The target is a bacterial DUF86 domain-containing protein.

Target sequence: MLPSLKNDLMYLLNILECIEKIILYSADCAGAEDFFEKNEQMNFNATLNLLTNIGENVGKISKELKQIYSDVDWSLIKSFRNRVVHDYINIDTFMVFDIITNDLKMLRGTIMNIVGIELDKGSFDTEEYEVAKKSFYYRHIKFN

Starting minibinder sequence: ETKEEGLQTLARSFINELAHRLRQLARERKEAGLPPPTDEENEAVFDDVYAKYRAEKEAKLASQ

A model of the two together, with the target as the first chain:
Amino acid sequence: MLPSLKNDLMYLLNILECIEKIILYSADCAGAEDFFEKNEQMNFNATLNLLTNIGENVGKISKELKQIYSDVDWSLIKSFRNRVVHDYINIDTFMVFDIITNDLKMLRGTIMNIVGIELDKGSFDTEEYEVAKKSFYYRHIKFN
Amino acid sequence: ETKEEGLQTLARSFINELAHRLRQLARERKEAGLPPPTDEENEAVFDDVYAKYRAEKEAKLASQ
């Protein structure tokens, strides 16, 4: 196992947990305005935080892993985190709703695929993965 | 097409254009043998595409 990959499993699992929470919080919403107003904007605001966390964890993923999976739009994901951090009050509700309803399920599949491949290769520690499957902090991830 | 549907279509167009422009920048740097784009360079692309999206959205809202 390369030292630079040591924490990548954790960052990928953090991203998956964030995605599952966003899907949960945006369930049954008909449109961007419906989602924005849900629970006095609590679900929308939580979603902005979760999108920021996704981008931060993407930023921590090793350069080596990103080079192996260079067809993933890592820079696109990070760009949204930078915008949320710098311009929170002006965040576009239609843009947020579009991202969470059209992009997150594909990202989830991509991340799950990376985890599976790197476990099979032995680059990710299988014991660490099995411990994570039992963790309270990853309880929303749909492990296979 | 409802106003909300039109605004969602614009948002999707923005995401697609941004992804295209970021991939293009990364490809051009790689082909030139240069390091990947910096955060600042990617943010500049974001700002450019976003400004066009904002203008189009405002025009659509104004047309009622």

Binding was never measured, and all the structures and effects described here were predicted by computer.

## Mutant 1: E43M

E43, in the binder's second helix, formed a hydrogen bond with target H86. With methionine in its place, the mutant was a better predicted binder and became the parent sequence. M43 gave up the hydrogen bond and lay against target S79, N82 and R83. Its flexible, nonpolar side chain probably gained more by covering this helical surface than glutamate had from its polar contact.

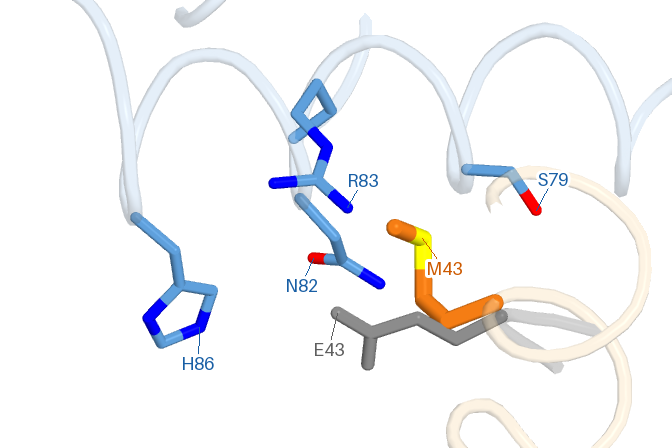
E43M, with the old side chain in gray, the new one in orange, and target S79, N82, R83 and H86 in blue. Here and below, any dashes link polar atoms that lie close in one sampled model; only those that persist from model to model count as bonds in the text.

## Mutant 2: A11E

A11, in the binder's first helix, sat against target F94 and D98. Computed binding fell sharply with glutamate here, and the model could not place the binder reliably. A larger, negative side chain would plausibly crowd F94 and repel D98.

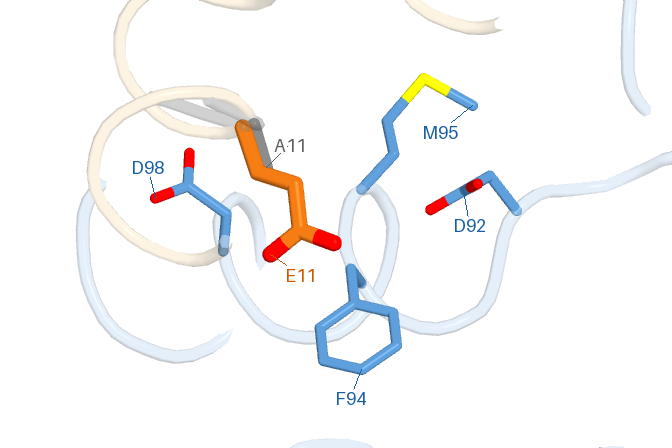
A11E overlaid on the parent's pose, with target D92, F94, M95 and D98.

## Mutant 3: K30R

Binder K30, in the first helix, had no consistent contact with the target. Substituting arginine left computed binding essentially unchanged, and the parent sequence was kept. R30 found no lasting partner either, so the exchange of one positive side chain for another had little to act on.

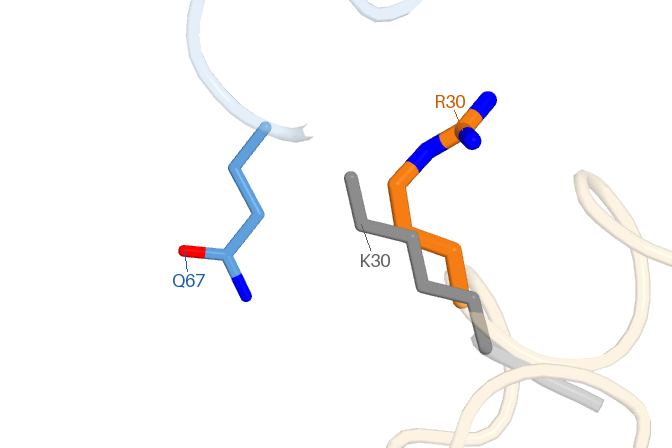
K30R, shown with target Q67.

## Mutant 4: D39S

D39, in the binder's second helix, rested against target K78 and formed a salt bridge with it. Serine was expected to hurt greatly, and no dependable pose emerged. Short and uncharged, it could not have replaced the ion pair, which may anchor this end of the helix.

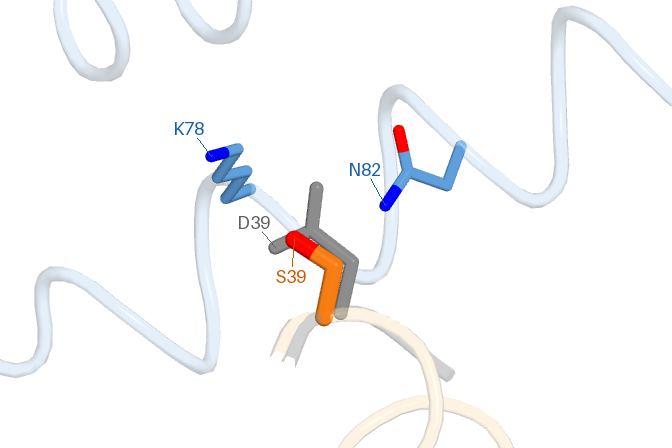
D39S, shown with target K78 and N82.

## Mutant 5: R23L

From the binder's first helix, R23 made a salt bridge with D73 in a target loop. The leucine mutant was a much poorer predicted binder. L23 still touched D73 but offered it no opposite charge, the likely cause of the decline. Elsewhere, binder Q8 gained a hydrogen bond to the backbone of target F94, while binder M43 lost contact with target S79.

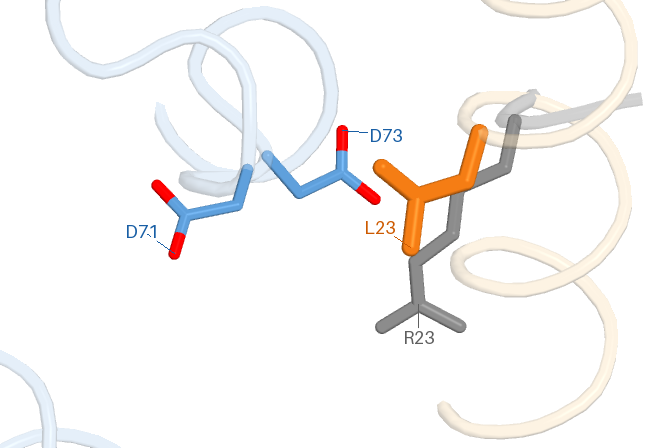
R23L, shown with target D71 and D73.

## Mutant 6: A19K

A19, also in the binder's first helix, only grazed target D73 and L76. Lysine raised computed binding substantially, making E43M/A19K the parent sequence. K19 lay along L76 and formed a salt bridge with target D103. Lysine seemed suited to both tasks, with a hydrocarbon stem for the leucine and a positive tip for the aspartate. Farther away, binder E4 gained contact with target E33 and a hydrogen bond to its backbone, and binder Q8 bonded to the backbone of target F94.

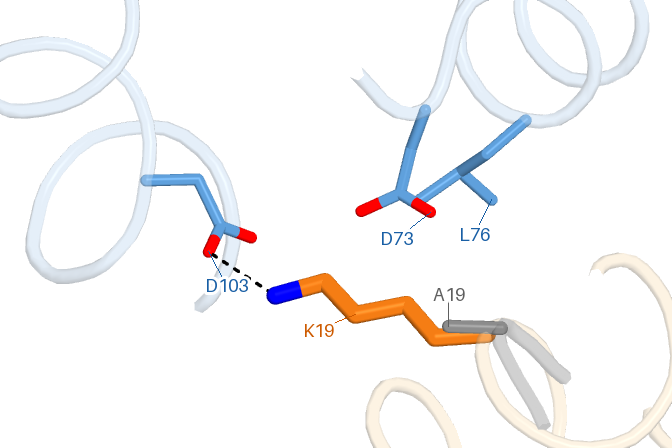
A19K, shown with target D73, L76 and D103.

## Mutant 7: E4K

Near the binder's N terminus, E4 made hydrogen bonds to the backbone of target A32 and E33 and touched target E33 and F94, although it lay close to the like charge of E33. Reversing its charge lowered computed binding. K4 formed a salt bridge with E33 but lost the backbone bonds and the F94 contact. These were apparently worth more than the new ion pair, so a nearby like charge was not reason enough to replace the glutamate.

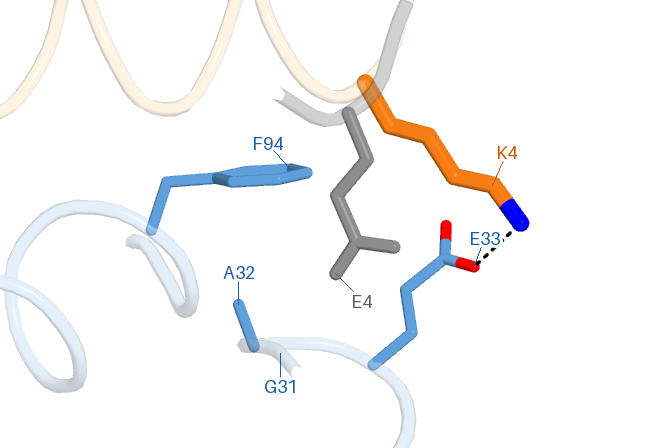
E4K, shown with target G31, A32, E33 and F94.

## Mutant 8: K19L

In the parent sequence, K19 touched target L76 and paired with target D103. Leucine at this position gave a far poorer predicted binder. L19 contacted target D73 and L76, but the salt bridge was gone. Together with the alanine result, this suggested that lysine's advantage depended on its charge and reach, and that added bulk alone was insufficient.

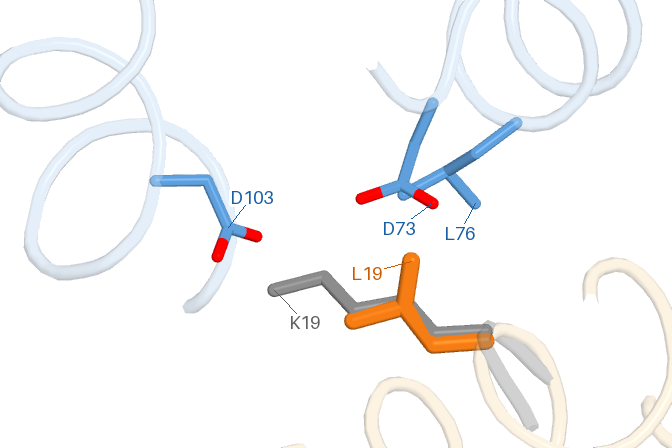
K19L, shown with target D73, L76 and D103.

## Mutant 9: F46A

The ring of F46, in the binder's second helix, nestled against target S79, F80 and R83. Trimming it to alanine was expected to hurt. A46 hardly reached S79 and R83, probably leaving a gap where the ring had been buried. Other contacts shifted too: binder L22 and N42 met target S75 and binder Y50 met target R83, while binder E4 lost its backbone bonds and binder D39 fitted less closely against target K78.

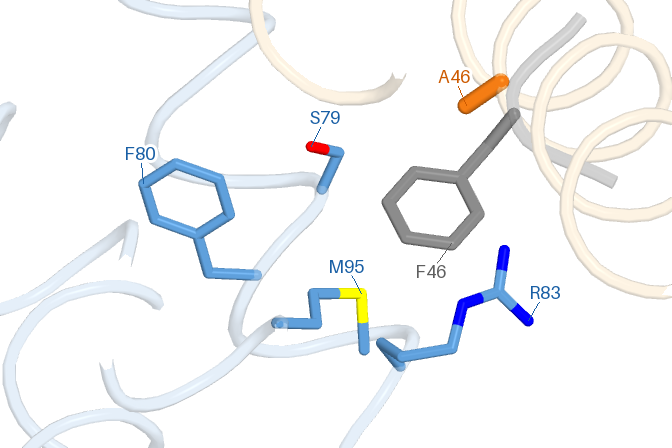
F46A, shown with target S79, F80, R83 and M95.

## Mutant 10: R23Y

Binder R23, the salt-bridge partner of target D73, was next replaced by tyrosine. Computed binding went down steeply. Y23 held no consistent contact with the target. Although tyrosine can donate a hydrogen bond, its rigid, neutral ring appeared to be no substitute for a flexible positive side chain.

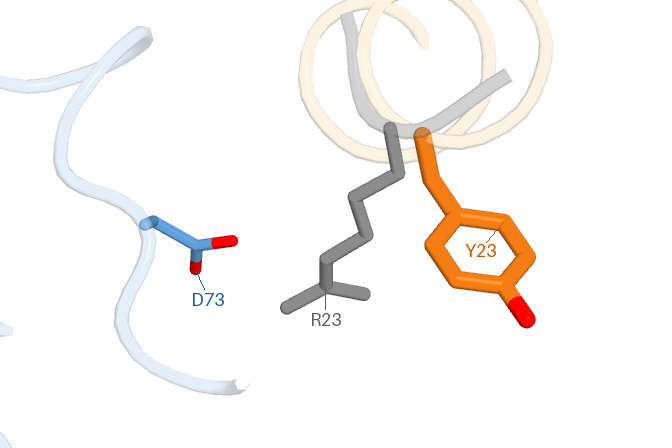
R23Y, shown with target D73.

## Mutant 11: N42G

N42, in the binder's second helix, made only glancing contact with target S75 and S79. The glycine mutant was a poorer predicted binder. G42 brushed the same residues, so the contacts did not explain the result. Glycine's tendency to destabilize helices is one possible reason.

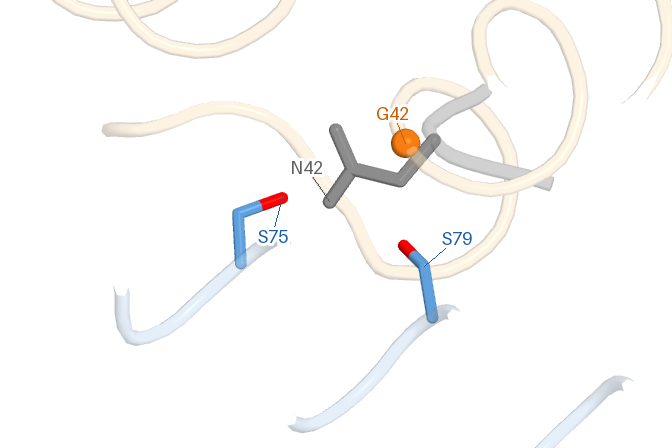
N42G, shown with target S75 and S79.

## Mutant 12: D47W

D47, farther along the same binder helix, formed a salt bridge with target R83. Tryptophan was expected to hurt considerably. W47 leaned on target H86 and left R83 without this acidic partner. Binder L22 and N42 gained contact with target S75, and binder F46 with target N82. However, the K19 salt bridge to target D103, the M43 contact with target S79 and the E4 bond to the backbone of target E33 all disappeared. The bulky ring may thus have shifted the binder as well as removing a useful charge.

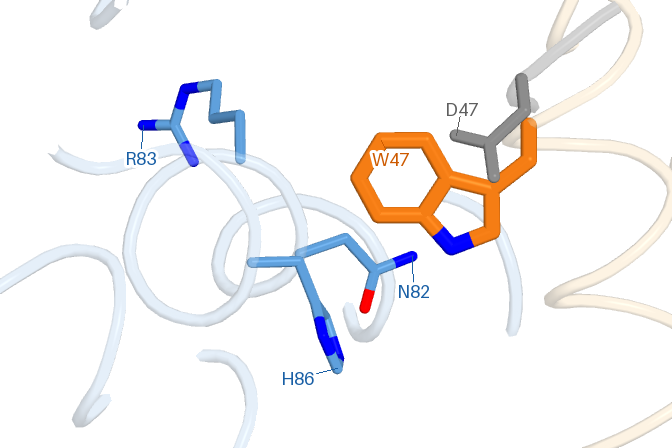
D47W, shown with target N82, R83 and H86.

## Mutant 13: R23L

Leucine was tried again at binder position 23, now in the parent sequence carrying K19, where R23 still paired with target D73. Computed binding went down, though less severely than with the earlier parent. This time L23 had no stable target contact. Every replacement tested here removed the positive charge and fared worse, pointing to the salt bridge as the feature that mattered.

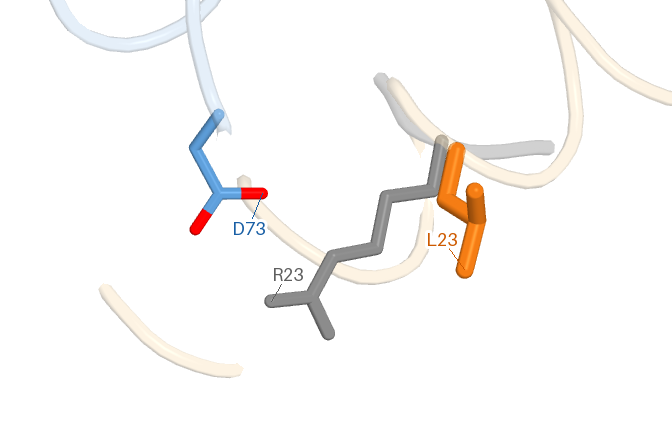
R23L, shown with target D73.

## Mutant 14: M43P

Binder M43 covered target S79, N82 and R83. Proline made the mutant a much poorer predicted binder. P43 touched only R83, while binder F46 lost contact with target F80 and binder E4 lost its bond to the backbone of target A32. Besides being short, proline lacks the amide hydrogen used in helical hydrogen bonding, so it may have distorted the second helix.

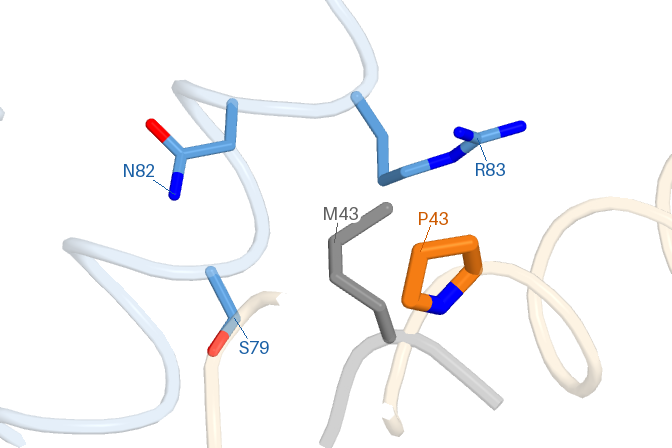
M43P, shown with target S79, N82 and R83.

## Mutant 15: Y50E

Y50, in the binder's second helix, lay against target D92 and M95. Glutamate was expected to help, and the substitution joined E43M/A19K in the parent sequence. E50 gave up those contacts for a salt bridge with target R83, which also paired with binder D47. Binder R54 gained a hydrogen bond to the backbone of target N90. These polar interactions apparently outweighed the lost aromatic packing.

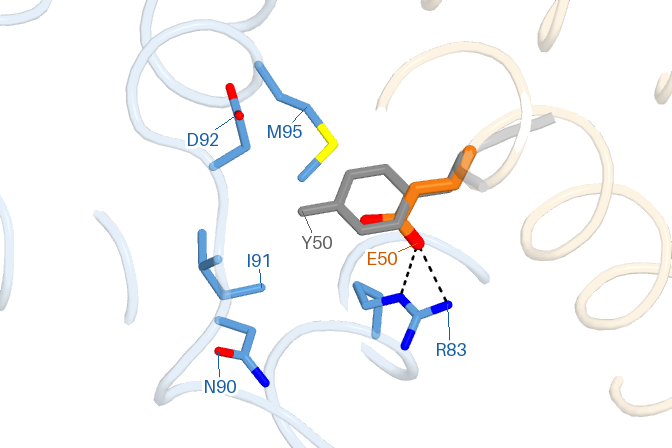
Y50E, shown with target R83, N90, I91, D92 and M95.

## Mutant 16: P36D

P36, in the loop between the binder's helices, had no persistent target contact. Aspartate made no appreciable difference to computed binding and was not retained. D36 came only marginally into contact with target K63, presumably too loosely for the opposite charges to matter.

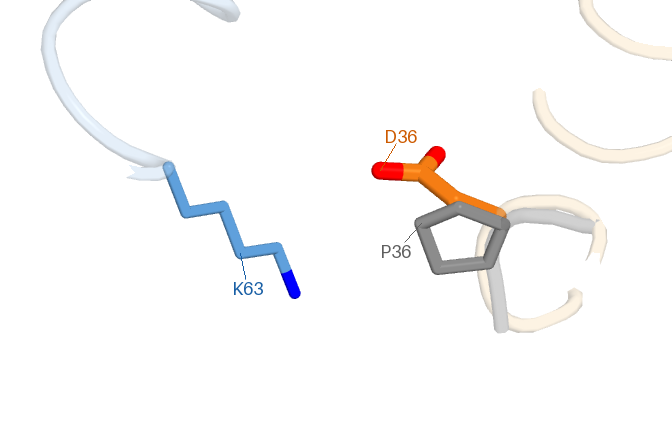
P36D, shown with target K63.

## Mutant 17: D48E

Binder D48 belonged to the second helix but did not engage the target consistently. The glutamate mutant was about as good a predicted binder as the parent sequence, which stayed in place. E48 likewise made no steady contact, as might be expected of a conservative substitution outside the interface.

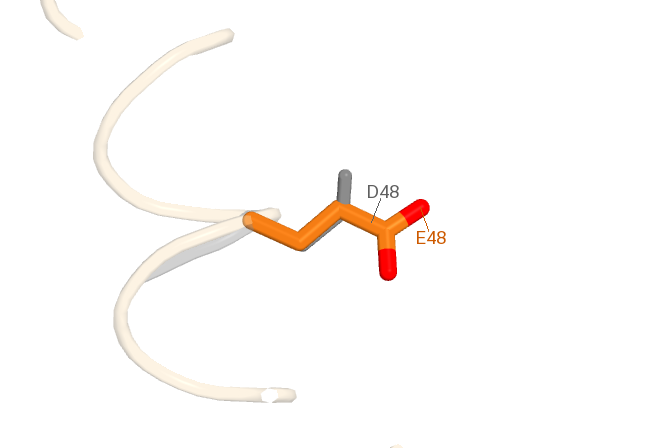
D48E, with no target residue near enough to be drawn.

## What the predictions favored

The best design was A19K/E43M/Y50E, a far better predicted binder than the starting sequence, with a confidently modelled interface.

Final sequence: ETKEEGLQTLARSFINELKHRLRQLARERKEAGLPPPTDEENMAVFDDVEAKYRAEKEAKLASQ

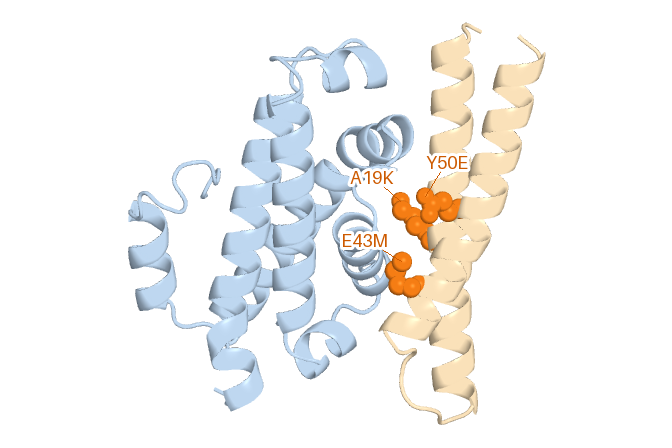
The final complex, with the target in pale blue, the binder in pale orange and the substituted side chains as orange spheres.

The predictions favored a binder whose charges complemented the target's. On the first helix, this meant long positive side chains, with K19 reaching target D103 and R23 reaching target D73. On the second, it meant acidic ones, with D39 facing target K78, and D47 and E50 facing target R83. Binder E4 was preferred to lysine despite neighboring target E33, probably for its backbone hydrogen bonds.

Close packing called for a small residue at binder position 11 beside target F94, methionine at 43 over target S79, N82 and R83, and a large ring at 46 against target F80. Binder L7, F14, I15, L18 and L22 covered target F94, M95, I99 and L76, while binder R12 and K57 paired with target D98 and D92, although none of these positions was varied.

The substitutions to avoid, on these predictions, were those that removed an established salt bridge, put a larger acidic residue at position 11, shrank F46, or introduced glycine or proline into the contact face of the second helix. Those tried at peripheral positions 30, 36 and 48 made little difference.